# Fitting a nanobody to the helical face of a chemoreceptor zinc-binding domain

A glutamate stood out on the helical surface of the target, a chemoreceptor zinc-binding domain-containing protein from a Bryobacteraceae bacterium. All three binding loops of the starting nanobody reached this acidic side chain. The structures and binding outcomes described here were computed predictions, and none was measured in an experiment.

Target sequence: MDAKVMAKRSELVSMVRRAISSHIRWRAYAQGLVAGVPVTEDKLPVAHTECRFGKWYFGEGMSAFGHLQIFKDIQGPHETLHAVYAQIHELVSRQRLAEAEAKLAQLTAISRTLIEQLELLEAEVGSR

Starting nanobody: EVQLQASGGGLVQAGGSLRLSCAASGSNIIILDMAWYRQSPGKERELVAKSYLGRTTYADSVKGRFTISNDAAKNTVDLQMNSLKPEDTAVYYCNARYYRLVGGTLTRGDVWGQGTQVTVSS

Predicted starting complex, target first:
């Protein structure tokens, strides 16, 4: 197997595992926001293209794996998770807590979908 | 099954103001962005303003005069148009990109409103 191909697969597995861990924490941050726990600056909403996973996903990841449907399937859940987190943050900042809590149910479902799809991607690429 | 309903157009004299409103309807939708476009006779539709993840983008011709705002809980976007000029005369269309979440499955969509006429007399 080409050393460059093996390096790209190893990078994908690392990025996927990091993304699973970080996006589980984003769910917990959202739960905290709704419960009145403020977030630090490094946990403020960012665009899905600007988080660490997003920069890789739309850059080198897309170049190497963008032809795979299972890779493409990550984009929807990833983008919507960032969008709903930003919506929750905005609603909480405006003291619209009941509406933010309703959005939390959406976030939880999206987070589950994203993590499941990331795990599928890891399994597909991790098996040769 | 997702629909956009736009309102608030009309006739106004130059220097006047109008407020456009657009509401998305549909169950289990997650709005990614909402935007206003406009189209004058003989011209192509152009972006006027967009709201995405708390960031706003404006066409150069409307900066400082128009303000876009959205309500993520109500799935609405408004366009406050001040200091209107005859060249702002157009049909204004709202647009939304969204995902629909049903049974854990996300389906992407892109939908347009029917348009609302804004006429600015000199």
């Amino acid at each position: 197997m080409d050393a460059k191909v093996m390096a790209k697969r190893s990078e994908l597995v690392s990025m996927v595992r990091r993304a699973i861990s970080s996006h589980i924490r984003w769910r917990a941050y959202a739960q905290g926001l709704v419960a009145g726990v403020p977030v630090t600056e490094d946990k403020l909403p960012v665009a899905h293209t600007e988080c660490r996973f997003g920069k890789w996903y739309f850059g080198e990841g897309m170049s190497a794996f963008g032809h795979l449907q299972i890779f493409k399937d990550i984009q929807g859940p990833h983008e919507t998770l960032h969008a709903v987190y930003a919506q929750i943050h905005e609603l909480v900042s405006r003291q619209r807590l009941a509406e933010a809590e309703a959005k939390l149910a959406q976030l939880t479902a999206i987070s589950r979908t994203l993590i499941e799809q990331l795990e599928l991607l890891e399994a597909e690429v991790g098996s040769r | 099954e997702v629909q956009l309903q736009a309102s608030g157009g009309g006739l106004v004299q130059a220097g006047g103001s109008l407020r456009l409103s657009c509401a998305a309807s549909g169950s289990n939708i997650i709005i990614l962005d909402m935007a206003w476009y406009r189209q004058s006779p003989g011209k192509e539709r152009e972006l006027v303003a967009k709201s995405y993840l708390g960031r706003t983008t404006y066409a150069d011709s409307v900066k400082g005069r128009f303000t876009i705002s959205n309500d993520a809980a109500k799935n609405t976007v408004d366009l406050q148009m001040n200091s209107l000029k005859p060249e702002d005369t157009a049909v204004y269309y709202c647009n939304a990109r969204y995902y629909r979440l049903v049974g854990g499955t996300l389906t992407r969509g892109d939908v347009w409103g029917q348009g609302t006429q804004v006429t600015v007399s000199s």

Numbering ran sequentially along each chain, without an antibody scheme. The glutamate, target Glu79, met binder Leu32 from CDR1, a hydrogen bond from Tyr52 in CDR2 and a salt bridge from Arg97 in CDR3. Nearby, binder Ile30 rested against target Thr80, Val84 and Ile110, while framework Asp71 paired with target Arg96. A script made each mutant from the best design available at that point, called the parent sequence.

## The helix around target Glu79 and Thr80

After p.Leu32Phe/p.Thr105Asp, the binder was predicted to hold the target far more loosely than the parent sequence did. Binder Leu32 had lain against target Glu79 and Thr80, whereas Thr105 had no lasting contact. The mutant could not be placed reliably on the target. A rigid phenyl ring may have crowded the helix, although an effect of the added charge could not be excluded.

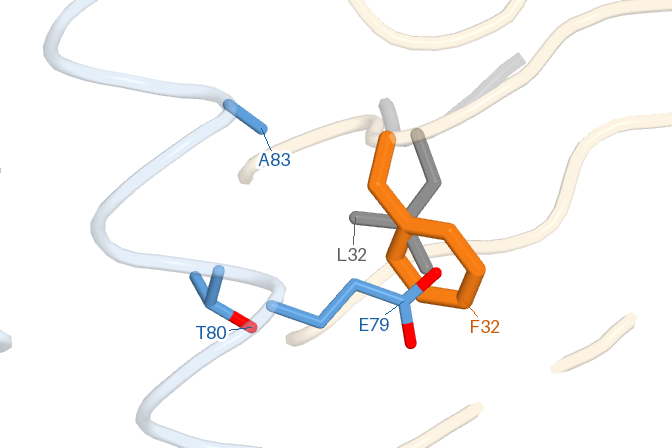
The p.Leu32Phe change beside target Glu79, Thr80 and Ala83, with the old side chain in gray, the new one in orange and target residues in blue. Dashes in these pictures mark polar contacts in a single prediction; only those that persist from model to model count as bonds in the text.

For p.Leu32Ile/p.Leu106Met, predicted binding was higher, and both changes entered the parent sequence. Binder Ile32 kept the contacts with target Glu79 and Thr80. In CDR3, Leu106 had touched only target Pro77, but Met106 also covered Gly76 and Thr80. Binder Tyr99 gained a hydrogen bond to target Glu79, and binder Ile30 reached target Gln106. Flexible methionine plausibly suited the shallow surface beside a glycine, though neither change was tested alone.

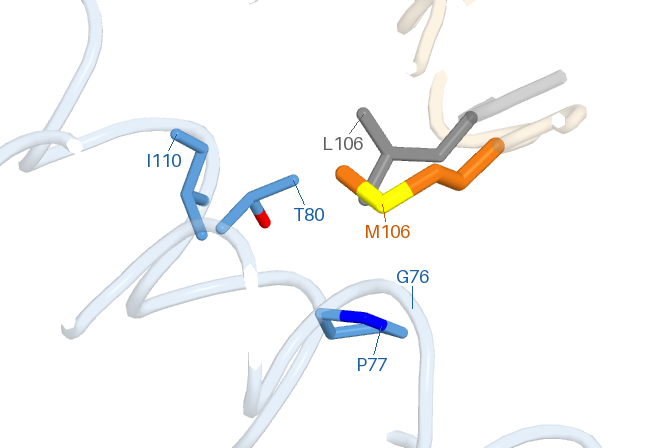
The p.Leu106Met change with target Gly76, Pro77, Thr80 and Ile110.

## The CDR2 and CDR3 flanks

Swapping in p.Tyr52Asp/p.Gly54Leu gave a stronger binder in the model, and this mutant became the parent sequence. Binder position 52 gave up its hydrogen bond to target Glu79. Meanwhile Leu54, replacing a glycine with no steady partner, settled against target loop residues Pro45, Val46 and Ala47 and helical Ala86. Binder Leu53 moved from target Ala47 and Ala83 to Gln87. Covering this nonpolar patch probably outweighed the lost bond.

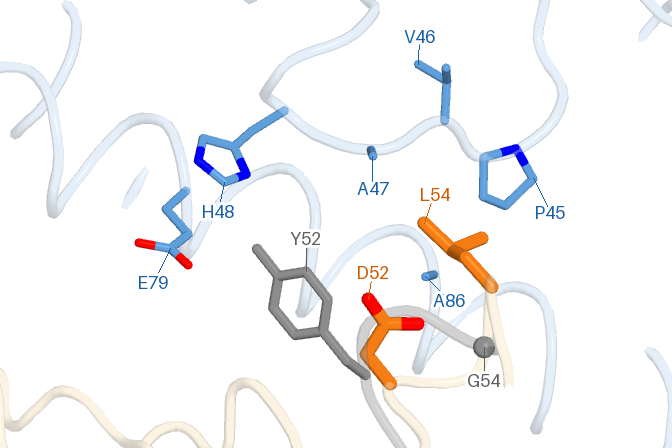
The p.Tyr52Asp/p.Gly54Leu changes with target Pro45, Val46, Ala47, Glu79 and Ala86.

Following p.Leu53Asp/p.Met106Trp, the modelled complex was much less stable. Binder Leu53 had leaned on target Gln87 and Glu90, and Met106 on target Gly76, Pro77 and Thr80. No trustworthy arrangement emerged for the mutant. Aspartate could have been repelled by Glu90, and tryptophan could have been too bulky for the methionine's place.

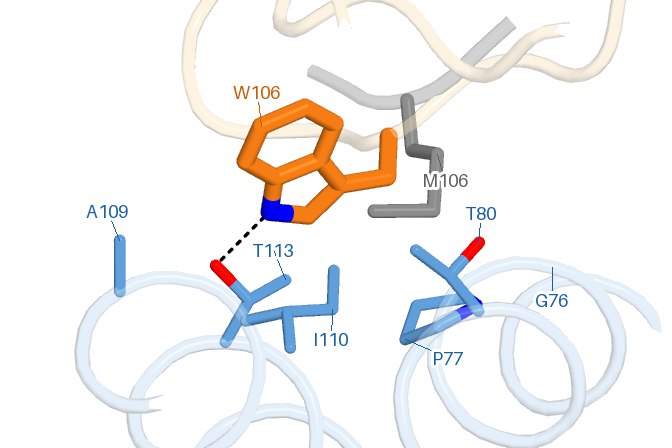
The p.Met106Trp change among target Gly76, Pro77, Thr80 and Ile110.

After p.Leu53Phe/p.Leu54Arg, the binder was expected to hold on about as tightly as the parent sequence, which was retained. Binder Phe53 kept target Gln87 and exchanged Glu90 for Ala86. Arg54 still lay along target Pro45, Val46 and Ala47 but no longer reached Ala86. The hydrocarbon stem of arginine may have substituted for leucine against this loop.

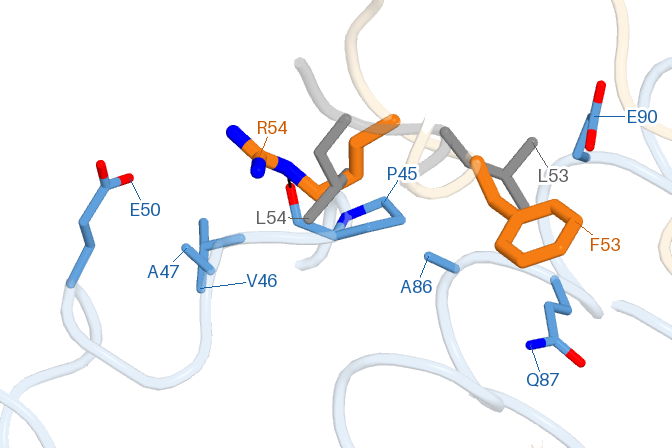
The p.Leu53Phe/p.Leu54Arg changes with target Pro45, Val46, Ala47, Ala86 and Gln87.

## CDR1 and CDR3 at the centre of the site

For p.Ile30Leu/p.Tyr99Phe, computed binding was far lower. Binder Ile30 had fitted among target Thr80, Val84, Gln106 and Ile110, while Tyr99 had covered target Gly76, Glu79 and Thr80. Phenylalanine lacked the hydroxyl for hydrogen bonding to Glu79, and leucine branched at a different carbon from isoleucine. Either might have mattered, but the mutant yielded no dependable structure to inspect.

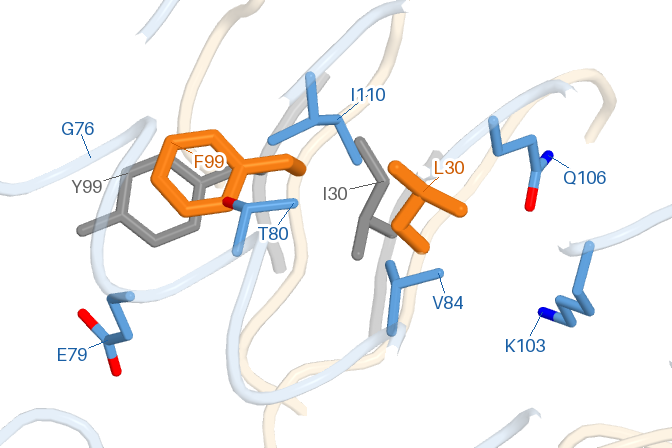
The p.Ile30Leu/p.Tyr99Phe changes with target Gly76, Glu79, Thr80, Val84 and Ile110.

With p.Arg97Lys/p.Tyr99Asn swapped in, the nanobody was predicted to bind much like the parent sequence, and neither change was adopted from this mutant. Binder Lys97 lost the salt bridge to target Glu79, but binder Arg108 took it over. Asn99 covered less surface than tyrosine yet hydrogen-bonded to target Glu79 and Thr80. These polar contacts apparently offset the losses, which included CDR1 contacts with target Thr80 and Gln106.

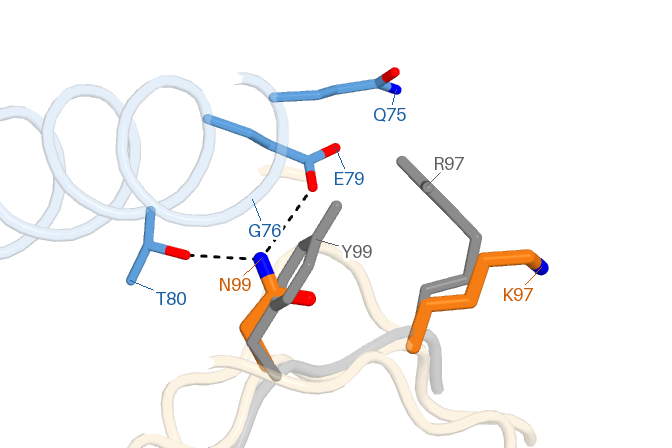
The p.Arg97Lys/p.Tyr99Asn changes beside target Gln75, Gly76, Glu79 and Thr80.

Following p.Ile29Thr/p.Ile32Tyr, the predicted complex was far less stable. Binder Ile29 had bonded to target Gln106 through its backbone, which threonine could in principle also do. Ile32 had pressed against target Glu79 and Thr80. The mutant's placement was uncertain, but another poor result with a ring at position 32 suggested limited room there.

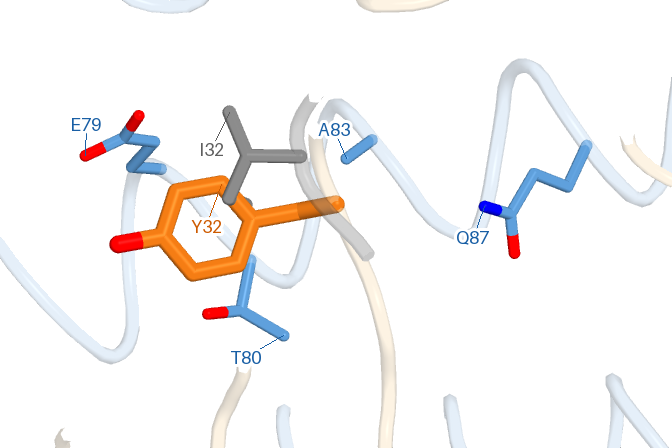
The p.Ile32Tyr change with target Glu79, Thr80, Ala83 and Gln87.

After p.Ile29Ser/p.Met106His, the modelled binder held on more loosely than the parent sequence. Binder Ser29 only grazed target Gln106, where there had been a hydrogen bond. His106 kept target Pro77 and bonded to the backbone of Asp73, but left Gly76 and Thr80. The nanobody shifted, taking its Ile32 off target Glu79 and Thr80. New hydrogen bonds seemingly did not repay the lost central packing.

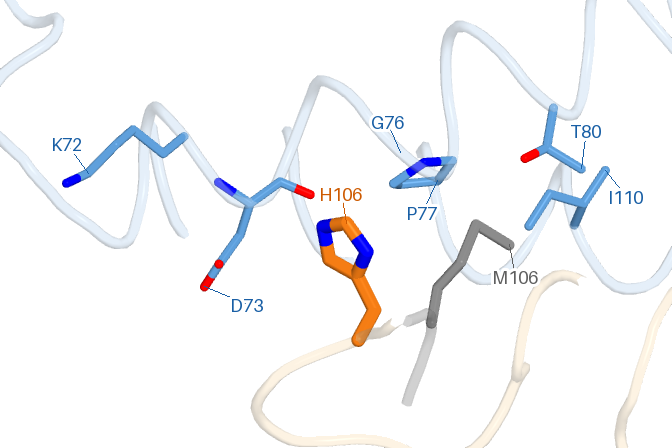
The p.Met106His change near target Asp73, Gly76, Pro77 and Thr80.

## Packing around target Thr80, Val84 and Gln87

For p.Ile30Phe/p.Leu53Ile, predicted binding was lower. Binder Phe30 retained target Thr80, Gln106 and Ile110 but lost Val84, while Ile53 kept target Gln87 and traded Glu90 for Leu91. The binder slid, separating its Ile32 from target Glu79 and Thr80 and its Leu54 from target Pro45. The larger ring may have displaced CDR1.

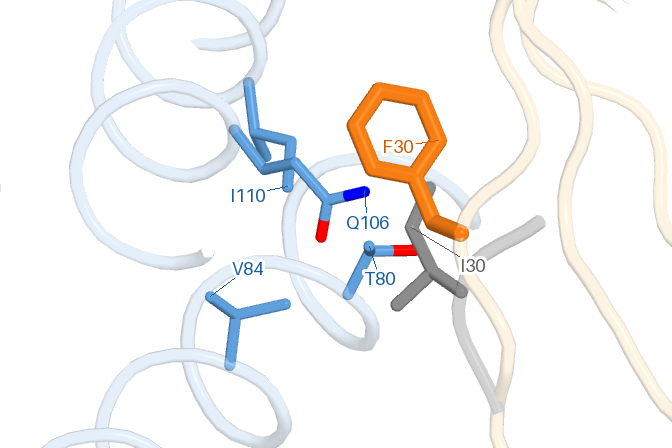
The p.Ile30Phe change among target Thr80, Val84, Gln106 and Ile110.

Swapping in p.Ile30Leu/p.Leu53Ile also left a weaker binder in the model. Binder Leu30 likewise missed target Val84, and the backbone bond from binder Ile29 to target Gln106 disappeared. Ile53 kept target Gln87 and Glu90 and added Ala86. Since the losses lay in CDR1, side-chain shape at position 30 was the likelier cause, though the shared change at 53 remained a possibility.

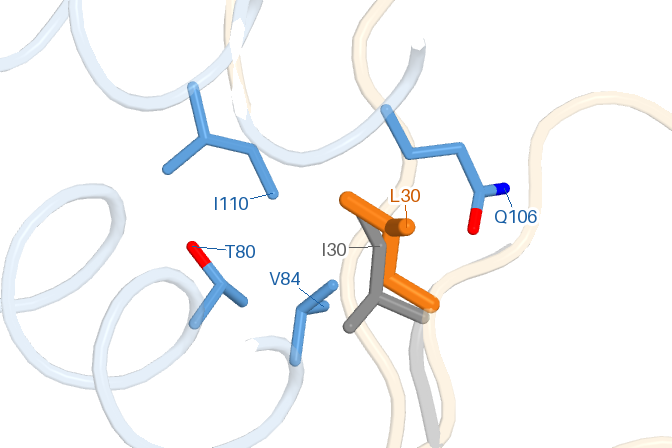
The p.Ile30Leu change among target Thr80, Val84, Gln106 and Ile110.

Following p.Leu53Phe/p.Tyr99Ser, the computed complex was about equally stable, so the parent sequence stood. Binder Phe53 touched target Gln87 but not Glu90. Ser99 gave up target Gly76 and Glu79 but hydrogen-bonded to Thr80, while binder Arg108 and Met106 reached target Gly76 and Ile110, respectively. As with asparagine, a small polar residue seemed adequate at position 99 when its neighbours adjusted.

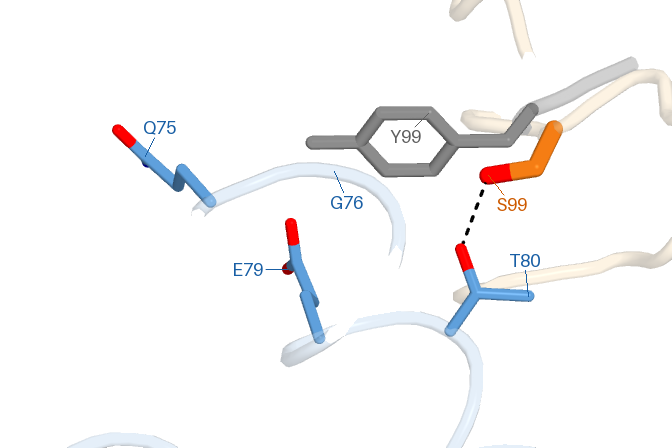
The p.Tyr99Ser change beside target Gln75, Gly76, Glu79 and Thr80.

After p.Ile30Leu/p.Ile32Gln, the binder's predicted hold was far looser than that of the parent sequence. The two isoleucines had shared target Thr80 and together spanned the surface from Glu79 to Ile110. No convincing bound structure remained without them. Burying a polar amide at position 32 may have added a cost to the altered shape at 30.

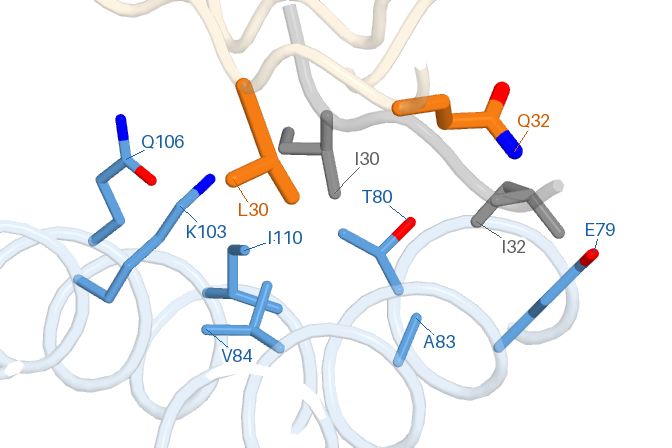
The p.Ile30Leu/p.Ile32Gln changes with target Glu79, Thr80, Val84, Gln106 and Ile110.

For p.Ile31Ser/p.Leu53Asp, modelled binding was much lower. Binder Ile31 had made a backbone hydrogen bond to target Gln87, and Leu53 had rested on Gln87 and Glu90. The new contacts could not be established. Both mutants carrying Asp53 fared very poorly, consistent with repulsion by target Glu90, although each carried a second change.

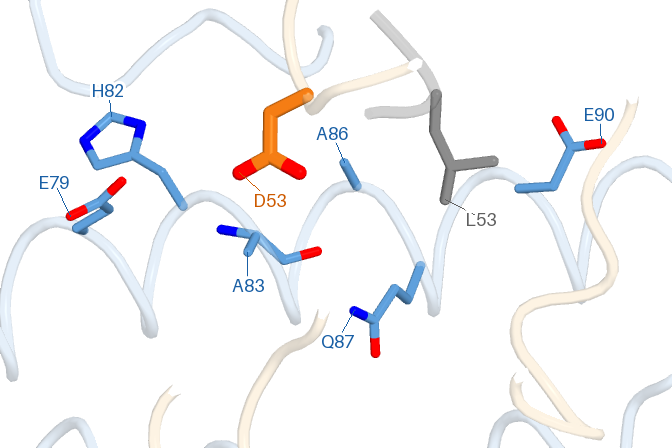
The p.Leu53Asp change, laid onto the parent's pose, near target Ala83, Ala86, Gln87 and Glu90.

## The rims of the interface

With p.Ile30Val/p.Leu101Asn swapped in, the nanobody was predicted to be a far weaker binder. Its shorter Val30 did not reach target Val84, and Asn101 in CDR3 replaced leucine's packing against target Ala109 with a hydrogen bond to Thr113. The binder moved, pulling its Ile32 off target Glu79 and Thr80 and its Leu54 off target Pro45. Reduced nonpolar bulk at either changed position could have unseated it.

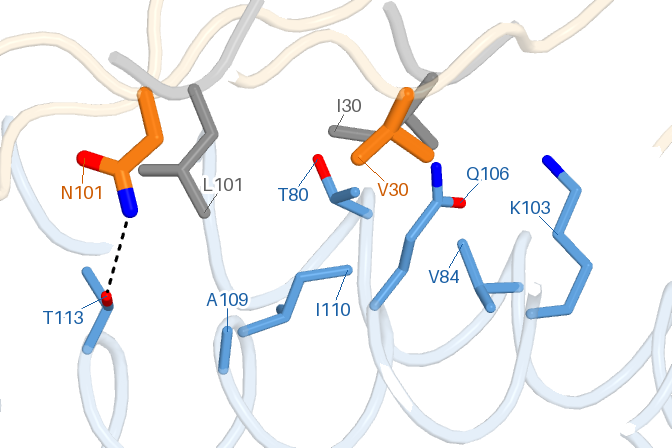
The p.Ile30Val/p.Leu101Asn changes with target Thr80, Val84, Ala109, Ile110 and Thr113.

Following p.Tyr99Leu/p.Gly104Ile, the complex was computed to be much less stable. Binder Leu99 kept only target Thr80, losing Gly76 and the hydrogen bond to Glu79. Gly104 had merely brushed target Thr113, whereas Ile104 reached Glu116 and made a backbone bond to Gln117. The binder shifted, and its Ile31 and Ile32 lost their usual partners. The missing polar group, the bulkier loop tip or both may have drawn it out of register.

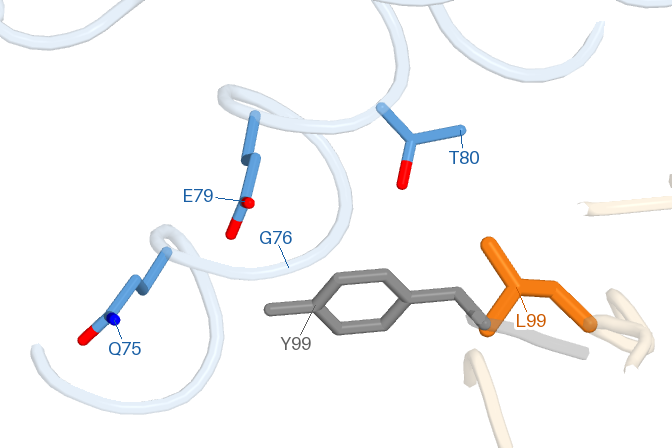
The p.Tyr99Leu change beside target Gln75, Gly76, Glu79 and Thr80.

After p.Ile32Phe/p.Leu54Gly, the binder was expected to grip far more loosely than the parent sequence. It adopted a different orientation, with its Phe32 against target Ala86 and Glu90 instead of Glu79 and Thr80. Gly54 had no side chain to cover the target's Pro45 to Ala47 loop. Crowding at position 32 and lost packing at 54 probably both contributed.

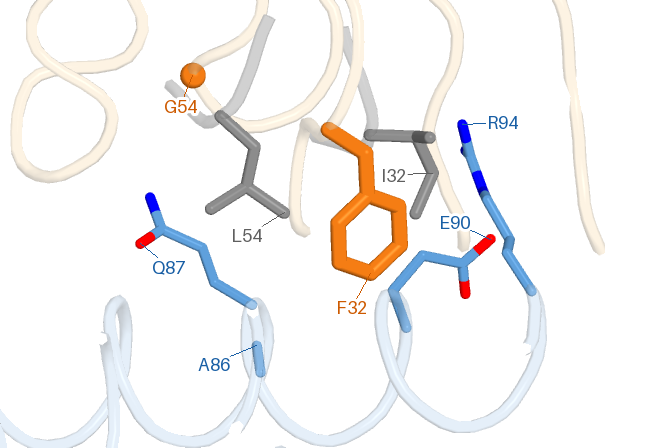
The p.Ile32Phe/p.Leu54Gly changes, with the old binder laid onto the new pose, near target Ala86, Gln87, Glu90 and Arg94.

For p.Arg97Lys/p.Leu101Phe, predicted binding was higher, and both changes were kept. Binder Leu101 had touched only target Ala109, but Phe101 spread across Ala109, Ile110 and Thr113, and binder Met106 also reached Ile110. Binder Arg108 again replaced position 97 in the salt bridge to target Glu79, while binder Ile29 lost its bond to target Gln106. The ring's broader coverage was the likeliest source of the gain, although it was never tested separately from Lys97.

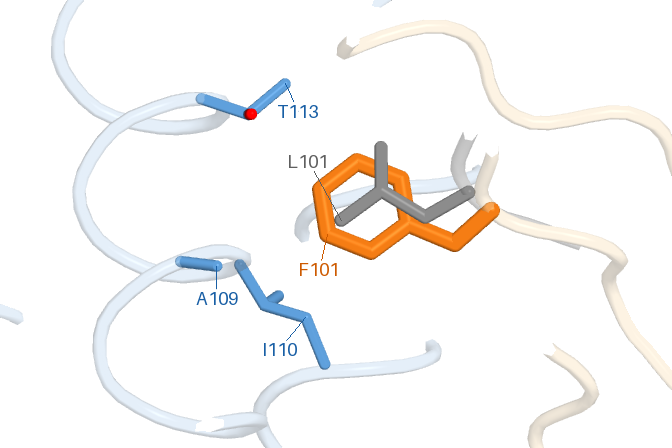
The p.Leu101Phe change against target Ala109, Ile110 and Thr113.

## The whole interface

That mutant was the best design overall and was predicted to bind far better than the starting nanobody. It carried p.Leu32Ile/p.Tyr52Asp/p.Gly54Leu/p.Arg97Lys/p.Leu101Phe/p.Leu106Met.

Final nanobody: EVQLQASGGGLVQAGGSLRLSCAASGSNIIIIDMAWYRQSPGKERELVAKSDLLRTTYADSVKGRFTISNDAAKNTVDLQMNSLKPEDTAVYYCNAKYYRFVGGTMTRGDVWGQGTQVTVSS

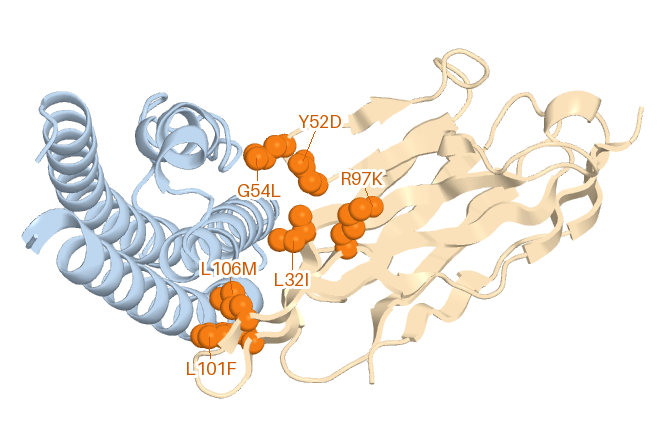
The final complex, with the target in pale blue, the binder in pale orange and side chains differing from the start as orange spheres.

The predictions favored compact aliphatic side chains at the centre, with binder Ile30 against target Thr80, Gln106 and Ile110, and Ile32 against target Glu79. Contact with target Val84 was absent from the final model, so it could not fully explain the apparent preference for Ile30. Around this centre, they favored nonpolar coverage: Leu53 or Phe53 by target Gln87, a substantial side chain such as Leu54 on the target's Pro45 to Ala47 loop, aromatic Phe101 over target Ala109 and Ile110, and flexible Met106 over target Gly76 and Pro77.

The favored polar features were a binder arginine paired with target Glu79 and a hydrogen-bonding side chain at binder position 99. The backbone bond from binder Ile31 to target Gln87 and the salt bridge from framework Asp71 to target Arg96 also persisted.

Because changes came in pairs, the choices to avoid remained inferences. In the binder, the predictions disfavored replacing Ile30, placing a ring or glutamine at 32, aspartate at 53 or glycine at 54, making 99 purely nonpolar, and putting histidine or tryptophan at 106. Above all, they favored extending the edges of the interface while CDR1 stayed seated on the helix bearing target Glu79.